The target is the addiction module antidote protein from Burkholderiales.

Target sequence: MKHTDWLNNKLKDDNFAAQYLTQAAQDLEPAVFIAALRHVVDARGGLAKVADVGNLSKASLYKAIPHSGQGNPTARTMFAALRASGLNLTFSAATQ

Starting nanobody, numbered sequentially along the chain: EVQLVESGGGLVQAGGSLRLSCVASGISKSGMPVAWYRQPPGNERDWVATILINDELHADSVKGRFTVSRDNAKNTLYLQMNSLEPEDTATYYCWDFFKDIWGQGTLVTVSS

This is the structural model for those sequences.
């Protein structure tokens, strides 16, 4: 199975997608999370669904959440992408 | 520039064990190796195992025999392979989540 096909299929699973984004969020480099978010979006409805859910243009979304991770999405854009993907944010305290 | 470097491959008898390592090397340490794949001779590259935060996923063919782990401080991904079988003979590759890049591979040969 080709790698890209495997990842796209696994990202359709709710638990896998959530853990994938959570793993990406552990990196200090914001581009890691932005790239991961784009992969999840592509697997779960694409930018068209994010545009619809968030009342945003597709052109702005291509710039905000590119595959390279070299974008700077607003919090509004990020939440729209998560909602369109059927995912929620949760927070936990840092372990001491 | 980041490169992934797999190591630990070699020749082992059936029933034996090997531990593979994958480290991100280069000037930048932003690589994120999270998965192992393998390419048996003459075949396509197949998924083996993936580690996420606290979850470990395996292909059915290696479940119970292989364990994946990651040392975030060293940016190193490990694959512990136990109870090796000749069918495990392959070149093993790690995959970087962020850069969508592969290592050069390390050959594992399991003899009967």
């Amino acid at each position: 199975m080709k790698h890209t096909d495997w990842l796209n299929n696994k990202l359709k699973d709710d638990n896998f997608a959530a853990q994938y984004l959570t793993q990406a969020a552990q990196d200090l480099e914001p581009a890691v999370f932005i790239a991961a978010l784009r992969h999840v979006v592509d697997a779960r409805g694409g930018l068209a669904k994010v545009a619809d859910v968030g009342n945003l243009s597709k052109a702005s979304l291509y710039k905000a959440i590119p595959h390279s991770g070299q974008g700077n999405p607003t919090a509004r854009t990020m939440f729209a992408a998560l909602r369109a993907s059927g995912l929620n944010l949760t927070f936990s305290a840092a372990t001491q | 520039e980041v490169q992934l470097v797999e190591s630990g491959g070699g020749l082992v008898q059936a029933g034996g064990s090997l531990r593979l390592s994958c480290v991100a090397s280069g000037i930048s340490k932003s690589g994120m190796p999270v998965a192992w794949y393998r390419q048996p001779p003459g075949n396509e590259r197949d998924w083996v195992a993936t580690i996420l935060i606290n979850d470990e996923l395996h292909a059915d063919s290696v479940k119970g025999r292989f364990t994946v782990s990651r040392d975030n401080a060293k940016n190193t991904l490990y694959l512990q392979m136990n109870s090796l079988e000749p069918e495990d003979t392959a070149t093993y590759y790690c995959w970087d989540f962020f850069k969508d890049i592969w290592g050069q591979g390390t050959l594992v040969t399991v003899s009967s």

All structures and effects described here are computed predictions, judged at the binding interface, and none is measured.

## Variant 1: I53T

Taken on its own, I53T is predicted to be binding-neutral. The nanobody finds no reliable placement on the target with either isoleucine or threonine at this CDR2 position, so there are no contacts to compare. The starting design remains the incumbent.

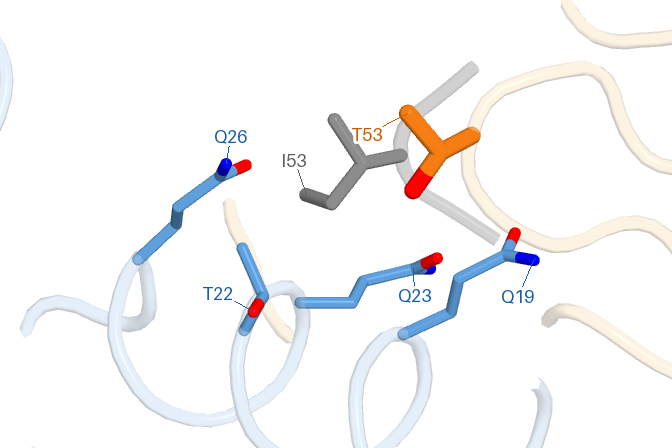
I53T beside target Gln19, Thr22, Gln23 and Gln26, with the old side chain gray, the new one orange and target residues blue. Dashes in these pictures mark polar contacts in a single prediction; the text follows the consensus of the predictions, so the two can differ.

## Variant 2: L57Y/D100Y

With L57Y/D100Y, the binder is predicted to be tighter than the incumbent. A defined pose appears: Tyr57 in CDR2 rests against target Trp6, Lys10 and Phe16, and Tyr100 in CDR3 against target Thr4, Leu7 and His39. Broad aromatic rings plausibly suit these partly nonpolar patches, though neither mutation is tested alone. Both carry forward.

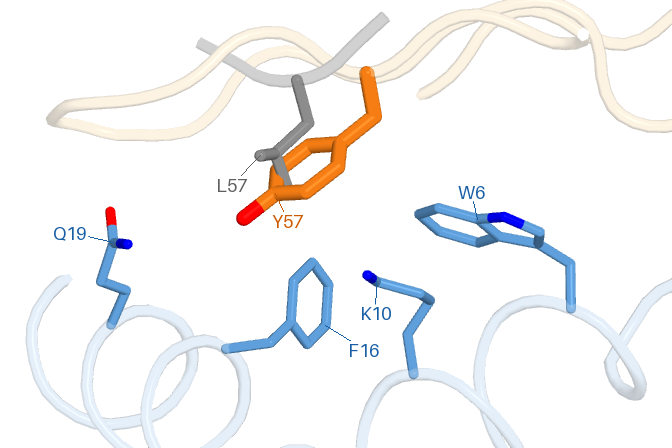
L57Y with target Trp6, Lys10, Phe16 and Gln19.

## Variant 3: I53R

For I53R, the computed binding verdict is neutral. Binder Ile53 lies against target Thr22 and Gln23, whereas arginine contacts and hydrogen-bonds to target Gln19. Meanwhile, binder Asp55 loses its own bond to that glutamine, and binder Phe98 leaves target Ala36. Gains and losses may cancel, and the incumbent stays.

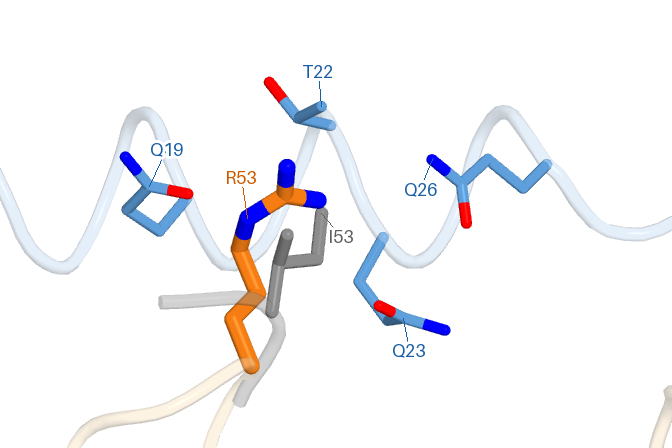
I53R with target Gln19, Thr22, Gln23 and Gln26.

## Variant 4: I53R/E56T/F98L/K99R

Should the binder carry I53R/E56T/F98L/K99R, its affinity is expected to rise. In CDR3, Lys99 only leans on target Val32, while Arg99 forms a salt bridge with target Asp27. Leu98 keeps the phenylalanine's contacts with target Tyr20, Gln23, Ala24 and Val32, giving up Ala36. Binder Arg53 now hydrogen-bonds to target Gln19 and Gln26, and position 56 has no lasting contact in either form.

The salt bridge is an attractive explanation, especially as I53R alone is neutral, but its share is not isolated. All four mutations enter the incumbent.

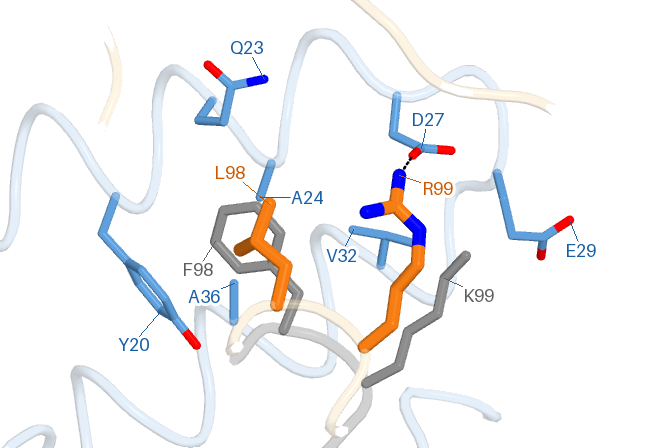
F98L and K99R with target Tyr20, Gln23, Ala24, Asp27, Val32 and Ala36.

## Variant 5: K29S

If K29S is introduced, the prediction is improved binding. Neither lysine nor serine at this CDR1 position touches the target consistently, and binder Pro33 loosens its contact with target Gln23. The contacts do not explain the gain. K29S is kept.

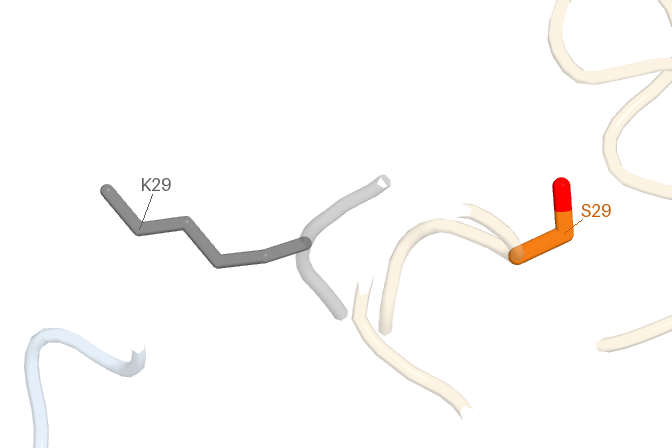
K29S, with the old binder laid onto the new pose and no target residue close enough to draw.

## Variant 6: S30Q/T50I

The S30Q/T50I variant, modelled with the target, seems no different as a binder. Position 30 in CDR1 bonds to target Gln23 through its backbone, which either residue can supply. Position 50 in CDR2 meets target Trp6 as threonine or isoleucine. Elsewhere, binder Tyr37 and Arg53 gain hydrogen bonds while some packing is lost. Neither mutation is adopted.

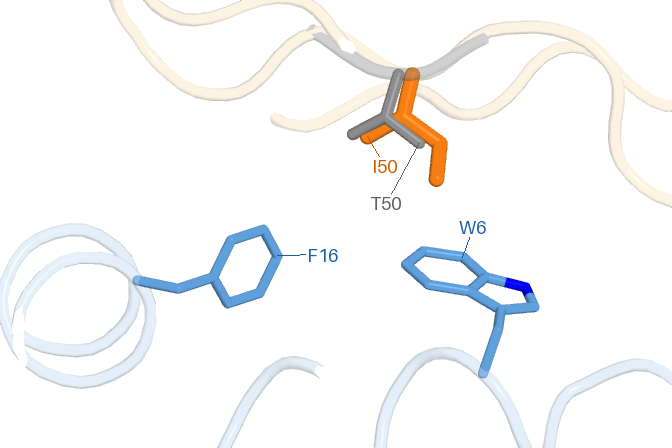
T50I with target Trp6 and Phe16.

## Variant 7: P33A/D55K/Y57N/F97R

Taken together, P33A/D55K/Y57N/F97R is predicted to disfavor binding strongly. The complex no longer has a dependable pose. In the incumbent, Phe97 of CDR3 sits among target Trp6, Leu7, Phe16 and Tyr20, where a charged arginine would probably be costly. The variant also removes the binder's Tyr57 ring from target Phe16, its Asp55 bond to target Asn15 and its light Pro33 contact with target Gln23. Any of these may contribute, and the incumbent stands.

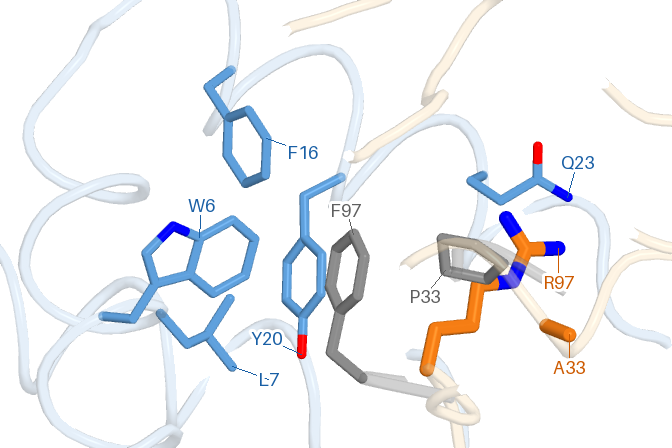
F97R and P33A, laid onto the earlier design's pose, with target Trp6, Leu7, Phe16, Tyr20 and Gln23.

## Variant 8: N54G/F97L

The binder carrying N54G/F97L is modelled as tighter than the incumbent. Binder Leu97 keeps the backbone hydrogen bond to target Tyr20, but its side chain packs only against target Leu7. Position 54 in CDR2 stays off the target. Binder Tyr57 gains target Trp6, and binder Tyr37 and Arg53 bond to the target's His3 backbone and Gln23, respectively, although binder Asp55 loses its bond to target Asn15.

A smaller nonpolar side chain may let the neighbors settle better, or glycine may ease the loop. Both mutations carry forward.

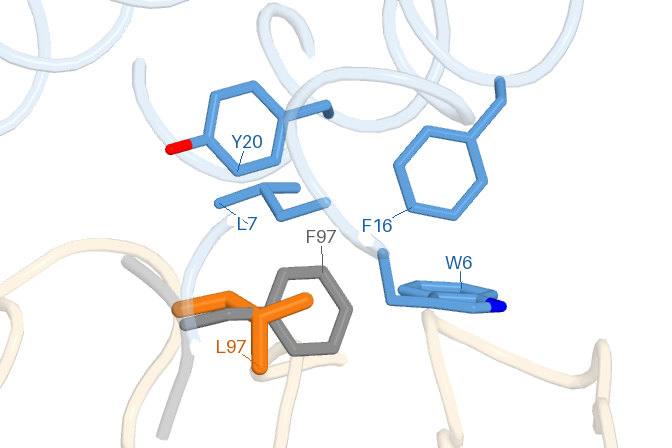
F97L with target Trp6, Leu7, Phe16 and Tyr20.

## Variant 9: G31A/Y57G/L97F/R99Y

Looking at G31A/Y57G/L97F/R99Y, the predicted verdict is unfavorable. Binder Gly57 only grazes target Trp6, where tyrosine covers Trp6, Lys10 and Phe16. Binder Tyr99 hydrogen-bonds to target Asp27 but cannot pair with its charge, and Ala31 in CDR1 adds little. The pose shifts, with binder Phe97 meeting target His3 and lacking the backbone bond to target Tyr20. Losing the ring at 57 and the salt bridge are both plausible costs. The incumbent is retained.

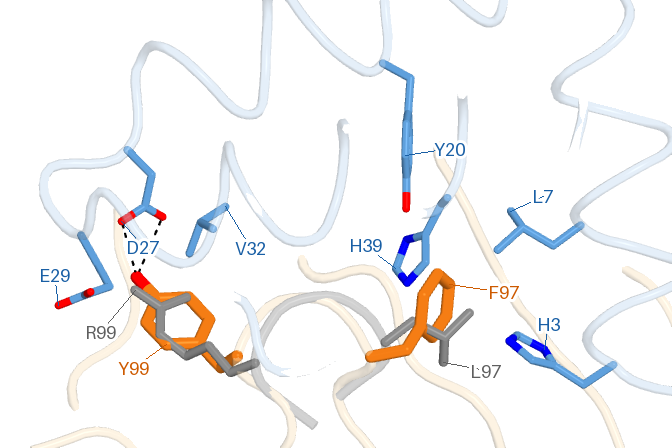
L97F and R99Y with target His3, Leu7, Tyr20, Asp27, Glu29 and Val32, the old binder laid onto the new pose.

## Variant 10: M32L/L52F

With M32L/L52F, computed affinity falls steeply. In CDR1, Leu32 reaches target Gln23 and Val32, where methionine only brushes Gln23. In CDR2, Phe52 meets the same target residues as leucine: Phe16, Gln19, Tyr20 and Gln23. However, the pose moves, and binder Trp95 loses target His3 and Thr4. The larger ring or the newly engaged Leu32 may wedge the binder out of position. Neither is kept.

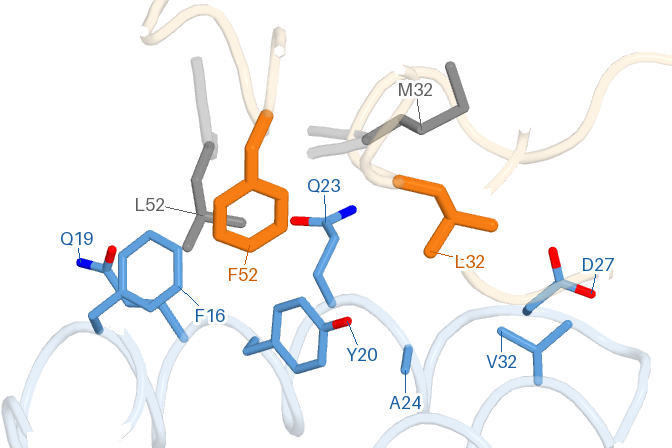
L52F and M32L with target Phe16, Gln19, Tyr20, Gln23 and Val32.

## Variant 11: P33M/Y100I

If P33M/Y100I is introduced, a large impairment of binding is predicted. Binder Ile100 retains target His39 but loses Thr4 and Leu7, suggesting that it cannot span the patch as tyrosine does. Binder Met33 keeps proline's contacts with target Tyr20 and Gln23, though it may change the shape of CDR1. Binder Leu52 also leaves target Tyr20, and binder Arg53 leaves target Gln19. The incumbent holds.

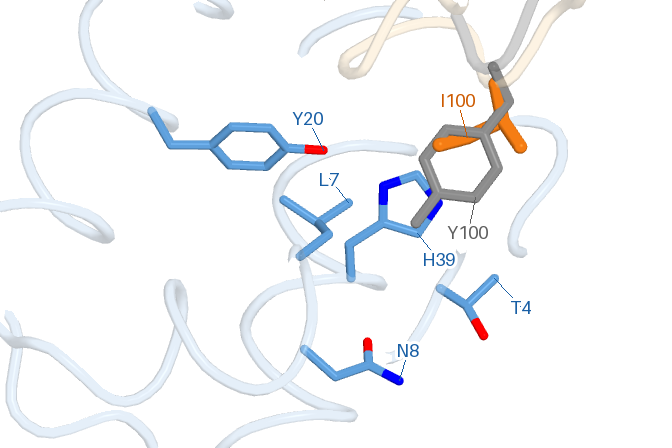
Y100I with target Thr4, Leu7, Asn8, Tyr20 and His39.

## Variant 12: G31Y/R53F/L97F/R99K

The modelled G31Y/R53F/L97F/R99K variant seems a weaker binder. Binder Tyr31 adds packing against target Gln23, and Lys99 preserves the salt bridge to target Asp27. Binder Phe53 trades arginine's hydrogen bonds for packing against target Phe16, Gln19, Tyr20 and Gln23.

As in variant 9, the pose shifts, and binder Phe97 meets target His3 and lacks the backbone bond to target Tyr20. The shared L97F is therefore a suspect, though not isolated. The incumbent is unchanged.

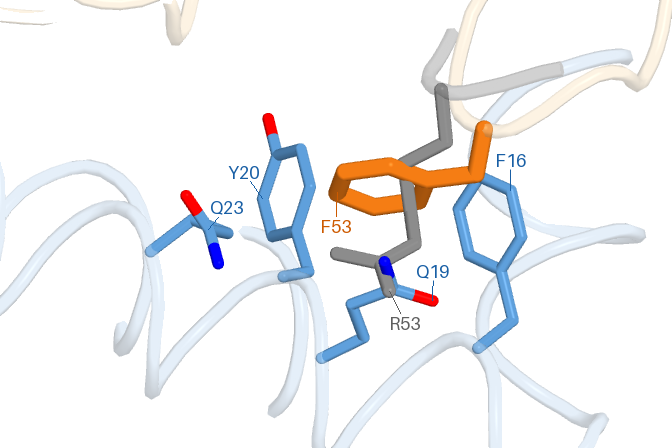
R53F with target Phe16, Gln19, Tyr20 and Gln23, the old binder laid onto the new pose.

## Variant 13: R53E/D55N

As a pair, R53E/D55N appears binding-neutral in the prediction. Binder Glu53 still hydrogen-bonds to target Gln23, and binder Asn55 takes over the bond to target Gln19. Glutamine amides both donate and accept hydrogen bonds, which may explain why reversing the charge is tolerated. The incumbent stays.

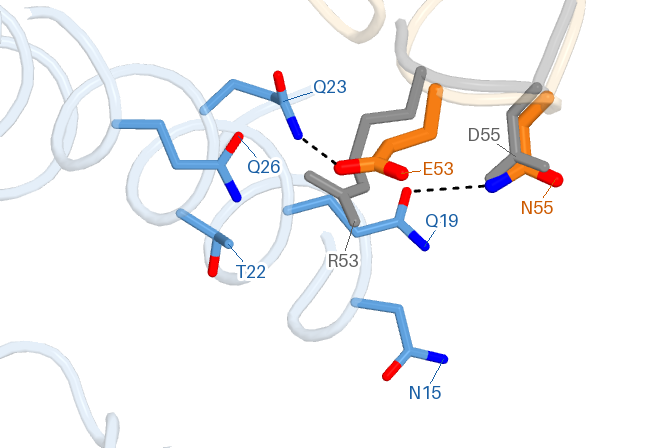
R53E and D55N with target Asn15, Gln19, Thr22, Gln23 and Gln26.

## Variant 14: D55A/R99G

The D55A/R99G binder is predicted to be far looser than the incumbent. Binder Asp55 has only a marginal contact with target Asn15 to lose, whereas Gly99 gives up both the salt bridge to target Asp27 and packing against target Val32. The pose shifts, and binder Trp95 leaves target Thr4 and Leu7. R99G is the likelier cause, perhaps also by making CDR3 more flexible. Both mutations are dropped.

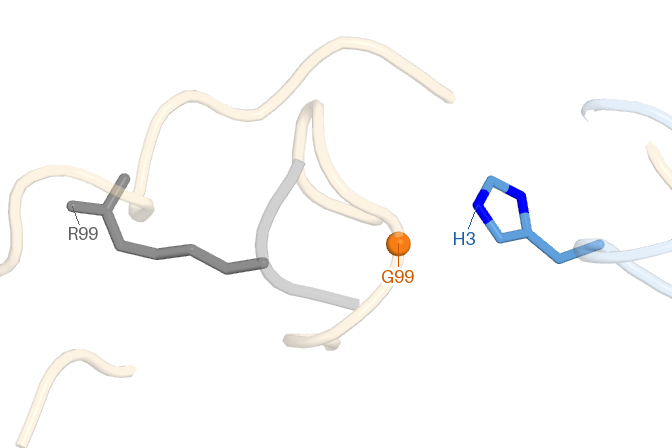
R99G with target His3, the old binder laid onto the new pose.

## Variant 15: G31S/L52I

For G31S/L52I, the computed verdict is unfavorable. Binder Ser31 gains a backbone hydrogen bond to target Gln23, while binder Ile52 loses contact with that residue and keeps target Phe16, Gln19 and Tyr20. Isoleucine branches nearer the backbone than leucine and may fit less well, though the loss of glycine could also matter. The incumbent remains.

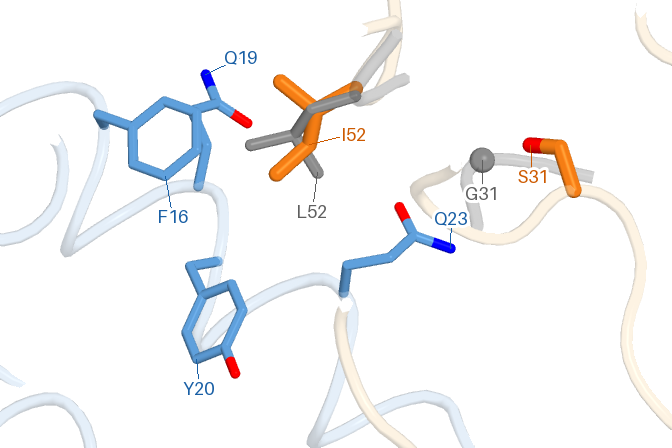
L52I and G31S with target Phe16, Gln19, Tyr20 and Gln23.

## Variant 16: R53S

Should the binder carry R53S, its affinity is expected to hold steady. Serine keeps a hydrogen bond to target Gln23 but loses target Gln19, while binder Ser28 picks up target Asp27 and Leu28. A long, charged side chain seems unnecessary at 53. The incumbent keeps its arginine.

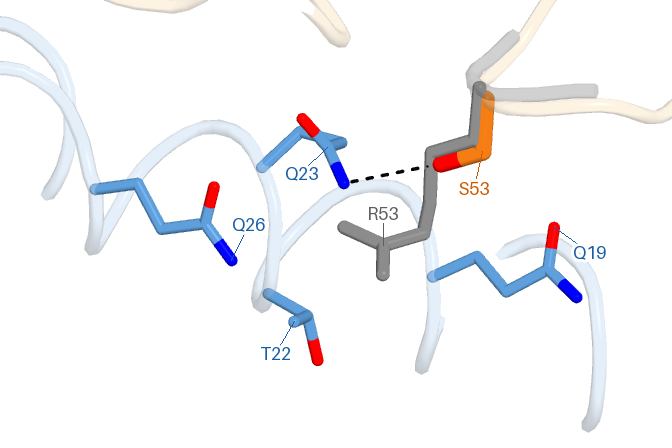
R53S with target Gln19, Thr22, Gln23 and Gln26.

## Variant 17: Y57V/L98I

If Y57V/L98I is introduced, binding is predicted to suffer. Binder Val57 loses the tyrosine's hold on target Trp6, Lys10 and Phe16, probably because it is too short. Binder Ile98 keeps target Tyr20, Ala24 and Val32 and adds Ala36, but binder Arg99 slips off target Val32. New CDR1 hydrogen bonds do not make up the difference, and the incumbent stands.

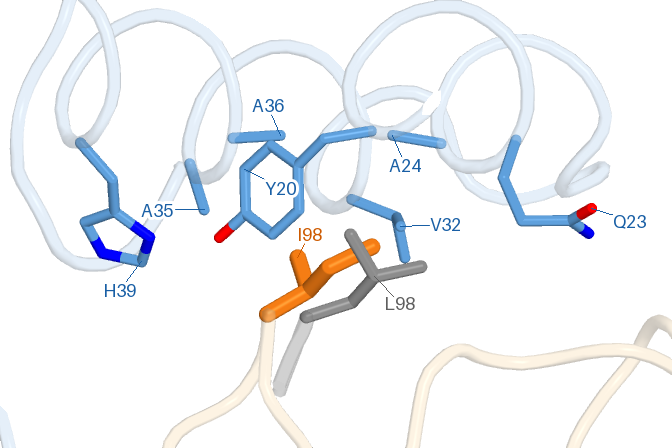
L98I with target Tyr20, Gln23, Ala24, Val32 and Ala36.

## What the target wants

The best design is variant 8, which carries K29S/I53R/N54G/E56T/L57Y/F97L/F98L/K99R/D100Y. It has a confidently modelled interface and is predicted to bind far better than the start.

Final sequence: EVQLVESGGGLVQAGGSLRLSCVASGISSSGMPVAWYRQPPGNERDWVATILRGDTYHADSVKGRFTVSRDNAKNTLYLQMNSLEPEDTATYYCWDLLRYIWGQGTLVTVSS

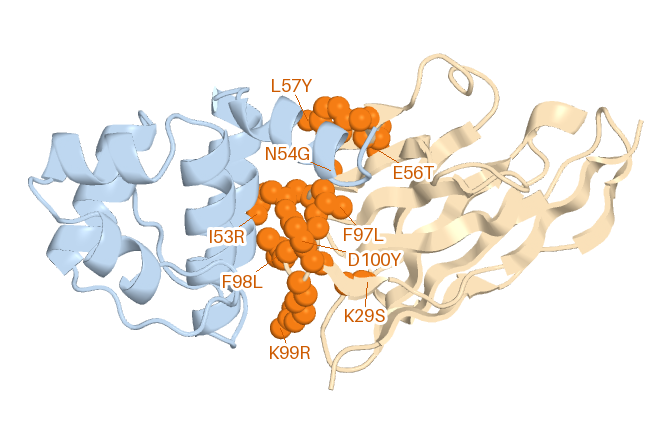
The final complex, with the target pale blue, the binder pale orange and side chains that differ from the start as orange spheres.

The predictions favor tyrosines at binder positions 57 and 100, the first covering target Trp6, Lys10 and Phe16 and the second Thr4, Leu7 and His39. They favor leucines at 52, 97 and 98, along the target face formed by Leu7, Phe16, Tyr20, Ala24 and Val32, and a positive side chain at 99, arginine in the best design, to pair with target Asp27. Binder Pro33, Tyr37, Trp47, Thr50, Trp95 and Trp102 complete the surface, mostly around target His3 and Trp6. Position 53 faces target glutamines and accepts varied polar residues.

The predictions disfavor smaller side chains at binder positions 57 and 100, loss of the charge at 99, phenylalanine or isoleucine at 52, and arginine or a return to phenylalanine at 97. These warnings all come from combined mutations, so the individual causes remain inferences. Extra local contacts are a poor guide here, since several variants gain them while the pose shifts and predicted binding weakens.